Mutations in a nanobody designed against a HicA family toxin

A proline in a loop of the target sat among several aromatic side chains of the starting binder, with a helix end and acidic residues nearby. The target was a type II toxin-antitoxin system HicA family toxin from Alphaproteobacteria, and the binder was a 126-residue nanobody. All structures and outcomes here were predicted by computation, not measured, and real binding may differ.

Target sequence: MADYRRDLIKILKASGCEFVRQANGSHELWQSPISGKRFVVQHDLRSRKSANNILKQAGIDEAF

Starting nanobody: QVQLVESGGGLVQAGGSLRLSCAVSGRTDSVAFLGWFRQAPGKEREFVAGIRVIDDKTYVADSAKGRFTISRDNAKNSVYLQMDSLKPEDTALYYCAAYAASDDDYYSGYYSIAYWGQGTQVTVSS

Predicted structure:
Amino acid sequence: MADYRRDLIKILKASGCEFVRQANGSHELWQSPISGKRFVVQHDLRSRKSANNILKQAGIDEAF
Amino acid sequence: QVQLVESGGGLVQAGGSLRLSCAVSGRTDSVAFLGWFRQAPGKEREFVAGIRVIDDKTYVADSAKGRFTISRDNAKNSVYLQMDSLKPEDTALYYCAAYAASDDDYYSGYYSIAYWGQGTQVTVSS
């Protein structure tokens, strides 16, 4: 039911995060200018905890 | 399609202040995030501060917290970095960057396109 992917990507793009490349299993590699880190965005993102972990890796201080 | 011109760099003694300016032109309506980065000789470019256009939320790198403030003037399409309590370690070439958001759906057109200025030198003497 919950699908965090679309809303997460909107936040990432608004915060300057960039898609780097496709990774295994249709997962995507992204990078944040804020944290300087690269992180994986899962194709099927149904967990709030997983979505919030991505925001934390990006250095974005907000949560679902 | 976004152009950035930095100004305000210079030589300053430790403990002093400088204010950097960045004039943003072109397709400014597509810009989602504006930032300042710096690069010292022999080091990687690093994030200094950024501002999110939709809500003006700011982010400041730990090395600059309490000393540097990012702001913008939407009417002038300008971004500022107020630098106080400067240290020799702040010596670097400072770049303004604009991240333009795509209007694509969440999978296609996977980019925020980063545009960069040519940089302005800040040198802090002890």

Residues were numbered sequentially along each chain, without an antibody numbering scheme. The proline, target Pro33, initially met binder Phe37 and Phe47 in the framework and Tyr99 in the third binding loop, CDR3. Each round mutated the working design, the best found up to that point.

Round 1 introduced Y111R and I113T in CDR3, where neither old residue had a steady target contact. The pair was predicted to be a gain for binding and was kept. Binder Arg111 still had no lasting partner, and Thr113 only grazed target Glu18, so the contacts did not explain the gain.

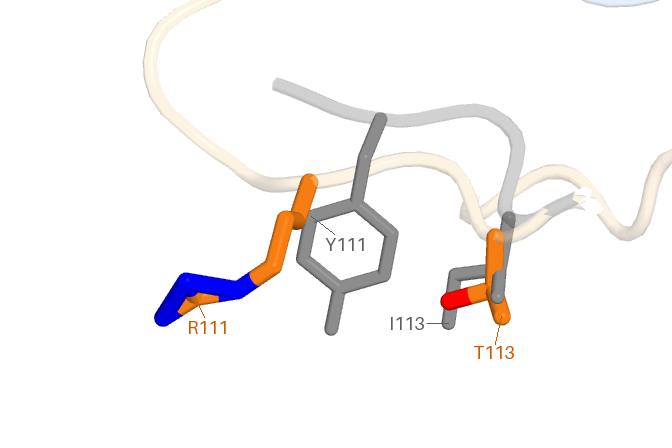
Y111R and I113T, with old side chains in gray and new ones in orange; target residues, blue in other close-ups, were too distant to be drawn. Dashes in these pictures mark polar contacts in a single prediction; some don't hold up in repeat predictions, and the text doesn't count them.

Round 2 made F33W in CDR1, where the phenylalanine lay against target Ser15, Gly16, Pro33 and Ile34. In predicted binding this was a large step backward, and it was discarded. The complex could no longer be placed with confidence. The larger indole ring may not have fitted between these two stretches of the target.

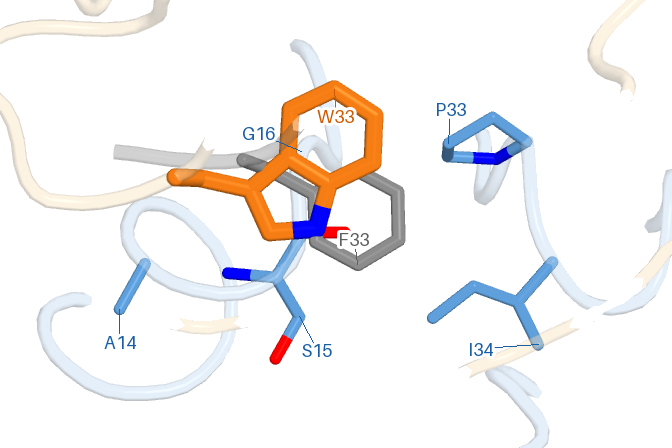
F33W with target Ala14, Ser15, Gly16, Pro33 and Ile34.

Round 3 combined A32V in CDR1 with K57T in CDR2. The alanine had rested on target Ala14, and the lysine had formed a salt bridge with target Asp61. Modelled binding dropped, and the pair was rejected. Binder Val32 still met Ala14 and binder Tyr110 reached target Lys13, but the threonine found no steady partner. The lost salt bridge, the bulkier valine or both could have been responsible.

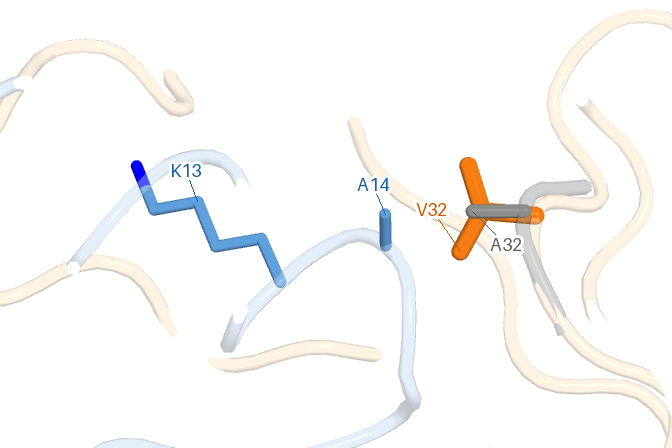
A32V with target Lys13 and Ala14.

Round 4 made Y110K in CDR3. The tyrosine had touched target Phe19 and Glu28 at the start but had no stable contact in the working design. The mutation was expected to improve binding and was carried forward. The lysine made no stable contact either, while the backbone of binder Thr113 gained a hydrogen bond to target Glu18. The benefit may therefore have been indirect, through the way the loop settled.

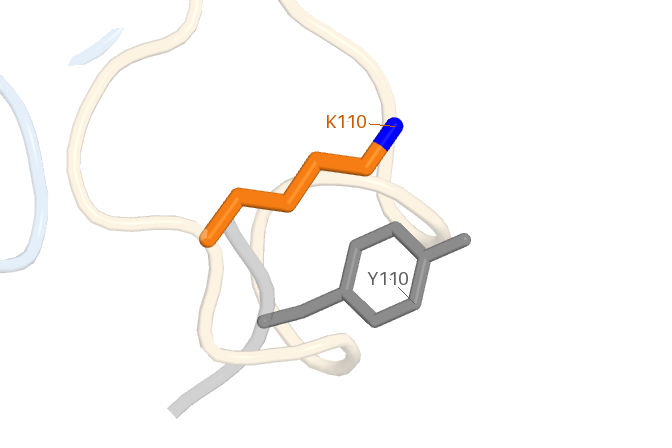
Y110K, with the old binder laid onto the new pose and no target residue near enough to be drawn.

Round 5 tested A32D alone, replacing the alanine beside target Ala14. The prediction marked it as a loss for binding, and alanine stayed. The aspartate kept that contact, but binder Lys57 came away from target Asp61, binder Tyr59 changed its hydrogen bonding to Asp61, and binder Ser112 lost its bond to target Glu18. A carboxylate may have been poorly suited to the C-terminal end of the target helix, which carries a partial negative charge.

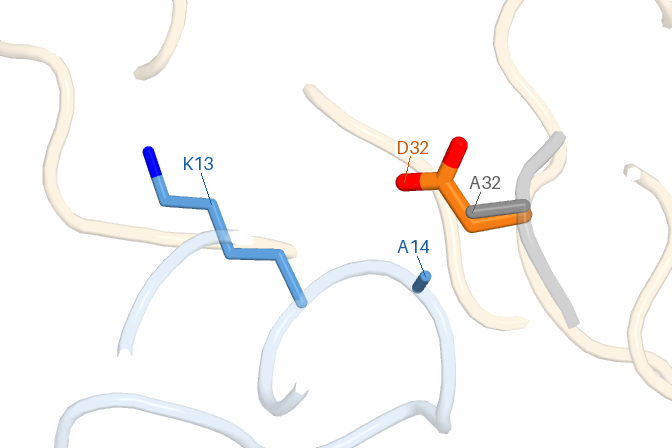
A32D with target Lys13 and Ala14.

Round 6 made A101D in CDR3, where the alanine only brushed target Lys13. Computed binding showed neither a clear gain nor a clear loss, and the working design was unchanged. The aspartate lay against Lys13 and formed a salt bridge with it. The attraction may have done no more than repay the cost of removing water from both charges.

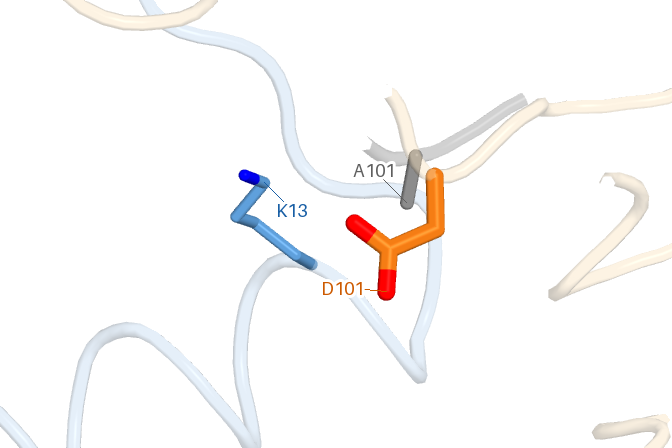
A101D with target Lys13.

Round 7 made Y99N, replacing the CDR3 ring that covered target Gly16, Glu18 and Pro33. Predicted binding fell sharply, and tyrosine was retained. The asparagine made only glancing contact with target Lys13, Gly16, Cys17 and Glu18, and binder Thr113 lost its backbone bond to Glu18. The short, polar side chain apparently could not replace a broad ring against the proline.

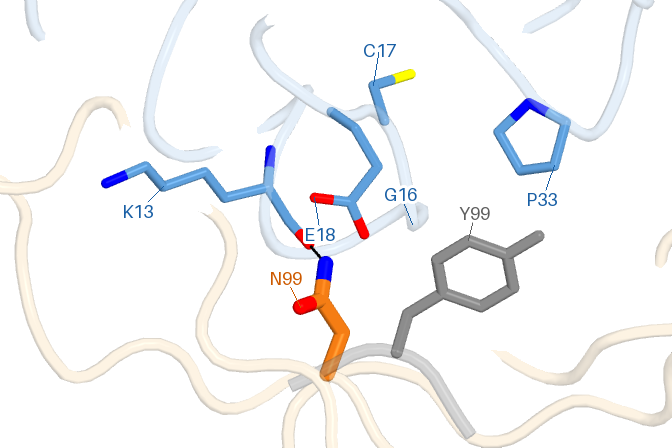
Y99N with target Lys13, Gly16, Cys17, Glu18 and Pro33.

Round 8 paired Y59L in CDR2 with Y106L in CDR3. Binder Tyr59 had lain against target Ile34, Ile60 and Asp61, hydrogen bonding to the Asp61 backbone; binder Tyr106 had bonded to target Arg5 and Glu28 and touched Trp30. The pair was expected to weaken binding greatly and was dropped. Binder Leu59 kept only target Ile60, and Leu106 merely skimmed target Ile9, Lys10 and Lys13. Binder Ala32 and Phe47 also lost packing contacts. Leucine lacks both ring and hydroxyl, which could have mattered at either position.

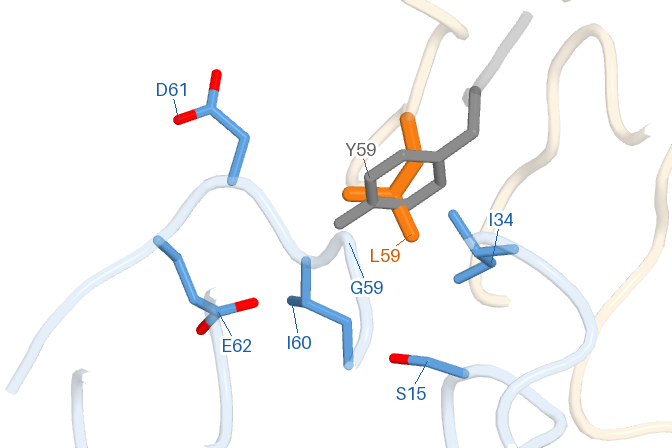
Y59L with target Ser15, Ile34 and Gly59 through Glu62.

Round 9 made R111Q and T113I. The arginine had no steady contact, whereas the threonine hydrogen bonded to target Glu18 through both backbone and side chain. The pair was predicted to be unfavorable for binding and was not kept. Neither new residue engaged the target, and binder Ser112 also lost its bond to Glu18. Losing these polar contacts was a plausible cause, although the mutations were not tested separately.

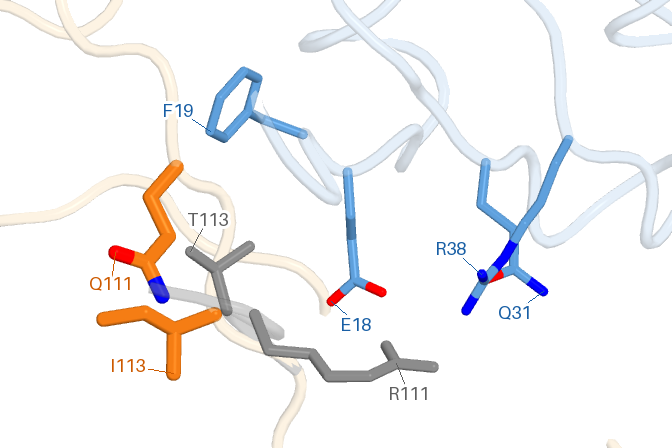
T113I and R111Q with target Glu18, Phe19, Gln31 and Arg38.

Round 10 applied F33W to the current working design, in which the phenylalanine still contacted target Ser15, Gly16, Pro33 and Ile34. For modelled binding it was again a major setback, and it was rejected. No reliable pose emerged, consistent with too little room for tryptophan.

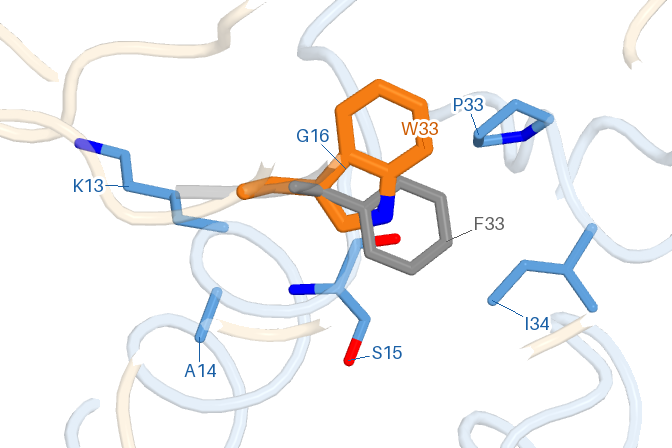
F33W with target Lys13 through Gly16, Pro33 and Ile34.

Round 11 combined Y99W and T113L, replacing the tyrosine on target Gly16, Glu18 and Pro33 and the threonine bonded to Glu18. Computed binding declined, and neither mutation was adopted. The tryptophan preserved the packing and added hydrogen bonds to Glu18 and the Gly16 backbone, but the leucine had no lasting contact. Binder Phe47 lost target Pro33, and binder Lys57 and Tyr59 lost interactions with target Asp61. These losses may have outweighed the new bonds.

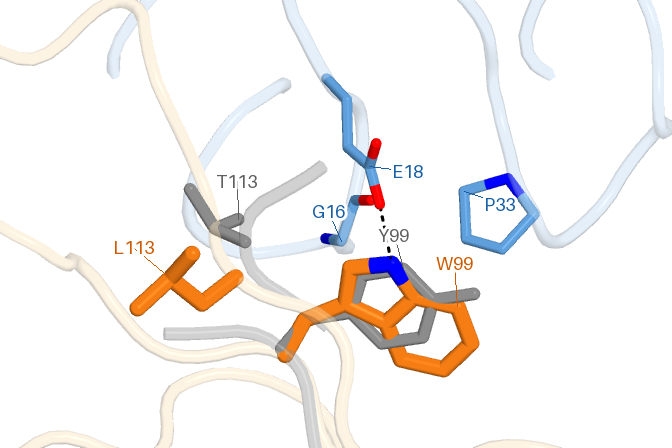
Y99W and T113L with target Gly16, Glu18 and Pro33.

Round 12 made Y59G and Y99H. The first tyrosine had covered target Ile34, Ile60 and Asp61, and the second target Gly16, Glu18 and Pro33. The pair was expected to weaken binding severely and was discarded. The pose was too uncertain to assign contacts. Removing one ring and shrinking the other probably left too little packing surface.

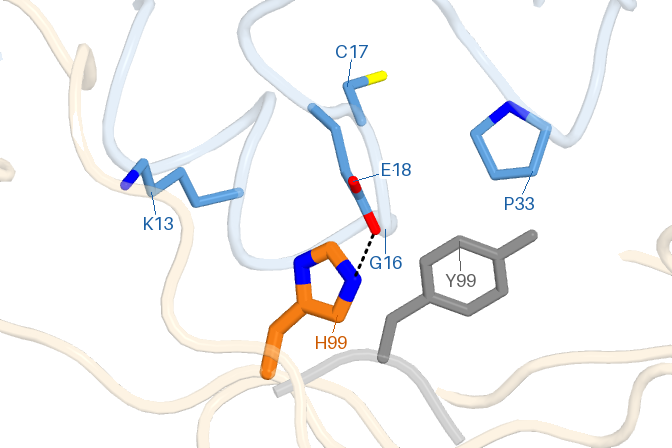
Y99H with target Lys13, Gly16, Cys17, Glu18 and Pro33.

Round 13 introduced G109S and S112L in CDR3. The glycine had lightly touched target Phe19, and binder Ser112 had hydrogen bonded to target Glu18. The prediction counted the pair as a gain for binding, and both entered the working design. Binder Ser109 had no steady contact, while Leu112 settled against target Lys13 and Gly16. Binder Arg111 now leaned on target Phe19 and binder Arg52 on target Ser15, and the backbone bond to Glu18 passed from binder Thr113 to Ala114. Binder Ala32 and Lys57 loosened their contacts. New nonpolar packing and a shifted loop could account for the gain, though neither mutation was isolated.

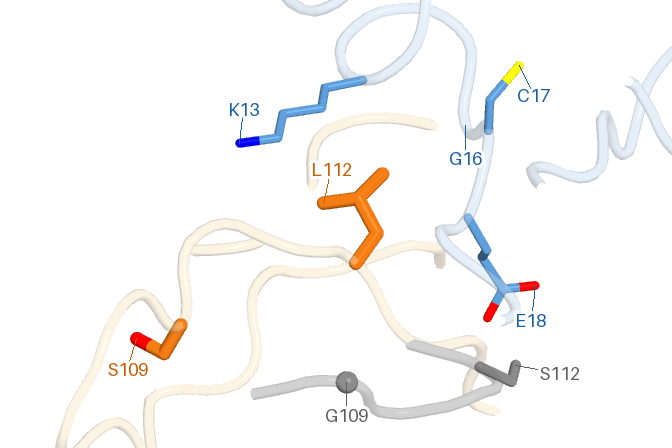
S112L and G109S, with the old binder laid onto the new pose, beside target Lys13, Gly16, Cys17 and Glu18.

Round 14 made A32N and D55N. The alanine by then only grazed target Lys13 and Ala14, and the CDR2 aspartate had no regular partner. In predicted binding the pair was a step backward, and it was set aside. Binder Asn32 hydrogen bonded to the backbone of target Lys13, binder Asn55 stayed free, and binder Arg52 lost its packing on target Ser15. A larger residue at binder position 32 may have disturbed the neighboring fit.

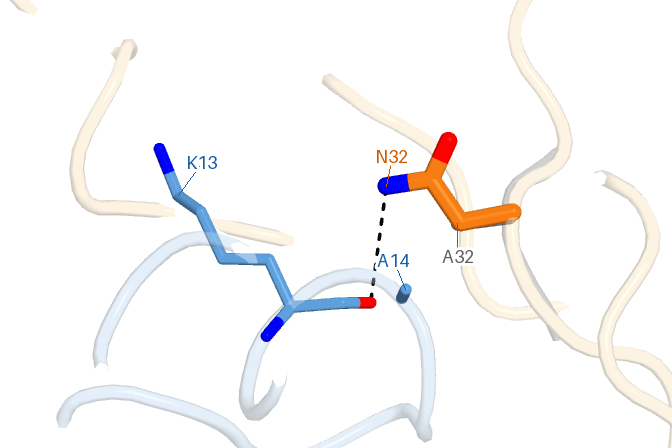
A32N with target Lys13 and Ala14.

Round 15 paired A32N, at the same lightly touching alanine, with A114N in CDR3, where the backbone bonded to target Glu18. Modelled binding dropped steeply, and both alanines were retained. Binder Asn32 rested on target Ala14, and binder Asn114 reached Glu18 through its side chain instead of its backbone. Binder Leu112 gained contact with Glu18, while Arg52 again lost its packing on target Ser15. The larger drop than in round 14 hinted that the side-chain bond was a poor substitute.

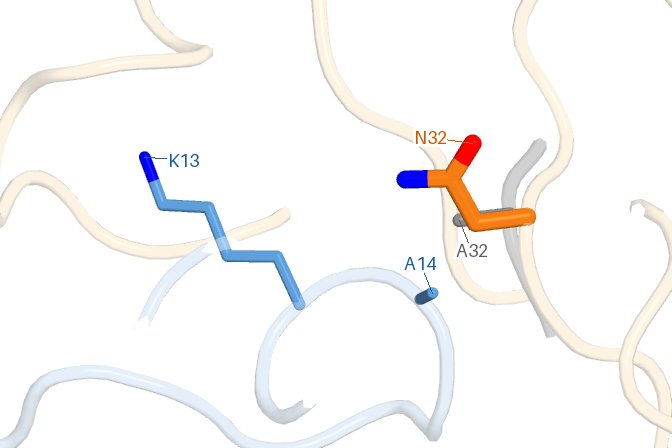
A32N beside target Lys13 and Ala14.

Round 16 made F33L and Y59N. The phenylalanine had spanned target Ser15, Gly16, Pro33 and Ile34, and the tyrosine target Ile34, Ile60 and Asp61. The pair was expected to weaken binding substantially and was rejected. The leucine kept only Ser15 and Gly16, and the asparagine only Ile34 and the bond to the Asp61 backbone. Binder Phe47, Tyr99 and Arg111 also lost contacts. A new salt bridge from binder Lys57 to target Glu62, among other gains, apparently could not offset the missing aromatic surface.

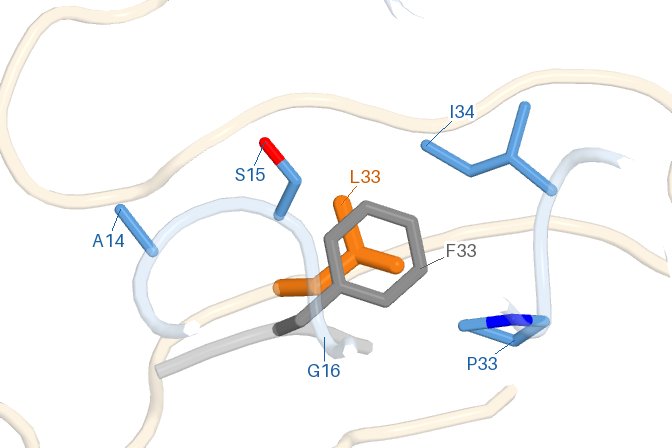
F33L with target Ala14, Ser15, Gly16, Pro33 and Ile34.

Round 17 combined Y99Q and T113K. The tyrosine lay on target Gly16, Glu18 and Pro33, and the threonine now only brushed Glu18. The pair was predicted to be a loss for binding and was not adopted. The glutamine still met Gly16 and Pro33 and bonded to the Gly16 backbone, but no longer packed against Glu18. The lysine formed no salt bridge with that glutamate. Loss of the ring was a plausible cause, but the lysine could also have contributed.

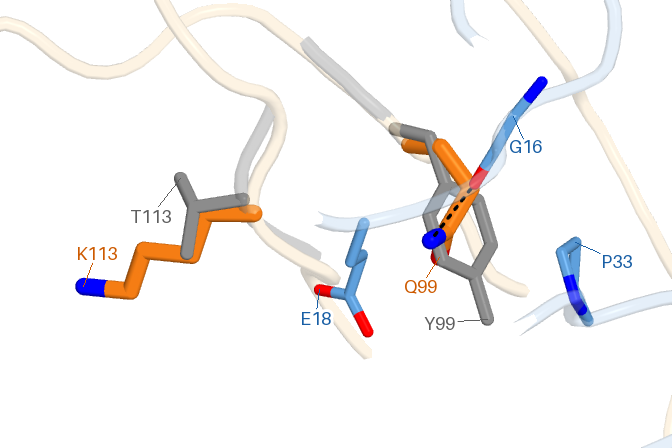
Y99Q and T113K with target Gly16, Glu18 and Pro33.

The best design overall came from round 13 and carried G109S, Y110K, Y111R, S112L and I113T, all in CDR3. It was predicted to bind far better than the starting nanobody, with a confidently modelled interface.

Final nanobody: QVQLVESGGGLVQAGGSLRLSCAVSGRTDSVAFLGWFRQAPGKEREFVAGIRVIDDKTYVADSAKGRFTISRDNAKNSVYLQMDSLKPEDTALYYCAAYAASDDDYYSSKRLTAYWGQGTQVTVSS

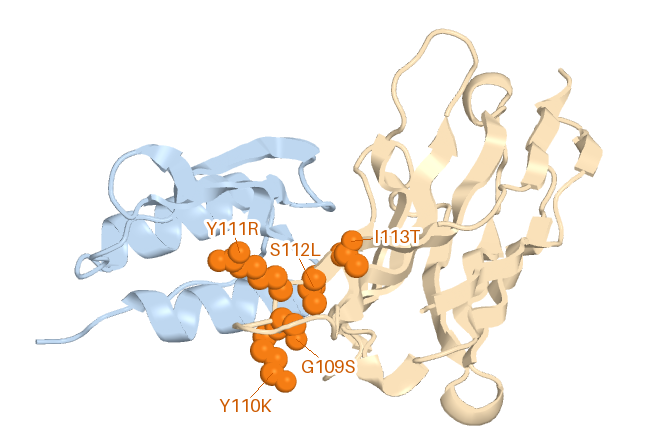
The final complex, with the target in pale blue, the binder in pale orange and the side chains that differ from the start as orange spheres.

The predictions favored an aromatic core of binder Phe33, Phe37, Phe47, Tyr59 and Tyr99 around target Pro33 and Ile34, extending to Gly16 and Ile60. Single mutations supported phenylalanine over tryptophan at binder position 33 and tyrosine over asparagine at 99. The evidence for Tyr59 came only from paired mutations, and Phe37 and Phe47 were never varied. Neither was binder Arg52, which hydrogen bonded to target Ser15 and formed a salt bridge with target Glu62.

Beside this core, the favored CDR3 placed a nonpolar Leu112 on target Lys13 and Gly16, and a long, positive Arg111 on target Phe19, with a salt bridge to target Glu28. The backbones of binder Lys110 and Ala114 bonded to target Lys13 and Glu18, respectively. The predictions disfavored designs that shrank or enlarged the tested core rings, replaced the small binder Ala32, or gave up the loop's backbone bond to Glu18. An added hydrogen bond or salt bridge did not by itself ensure better predicted binding.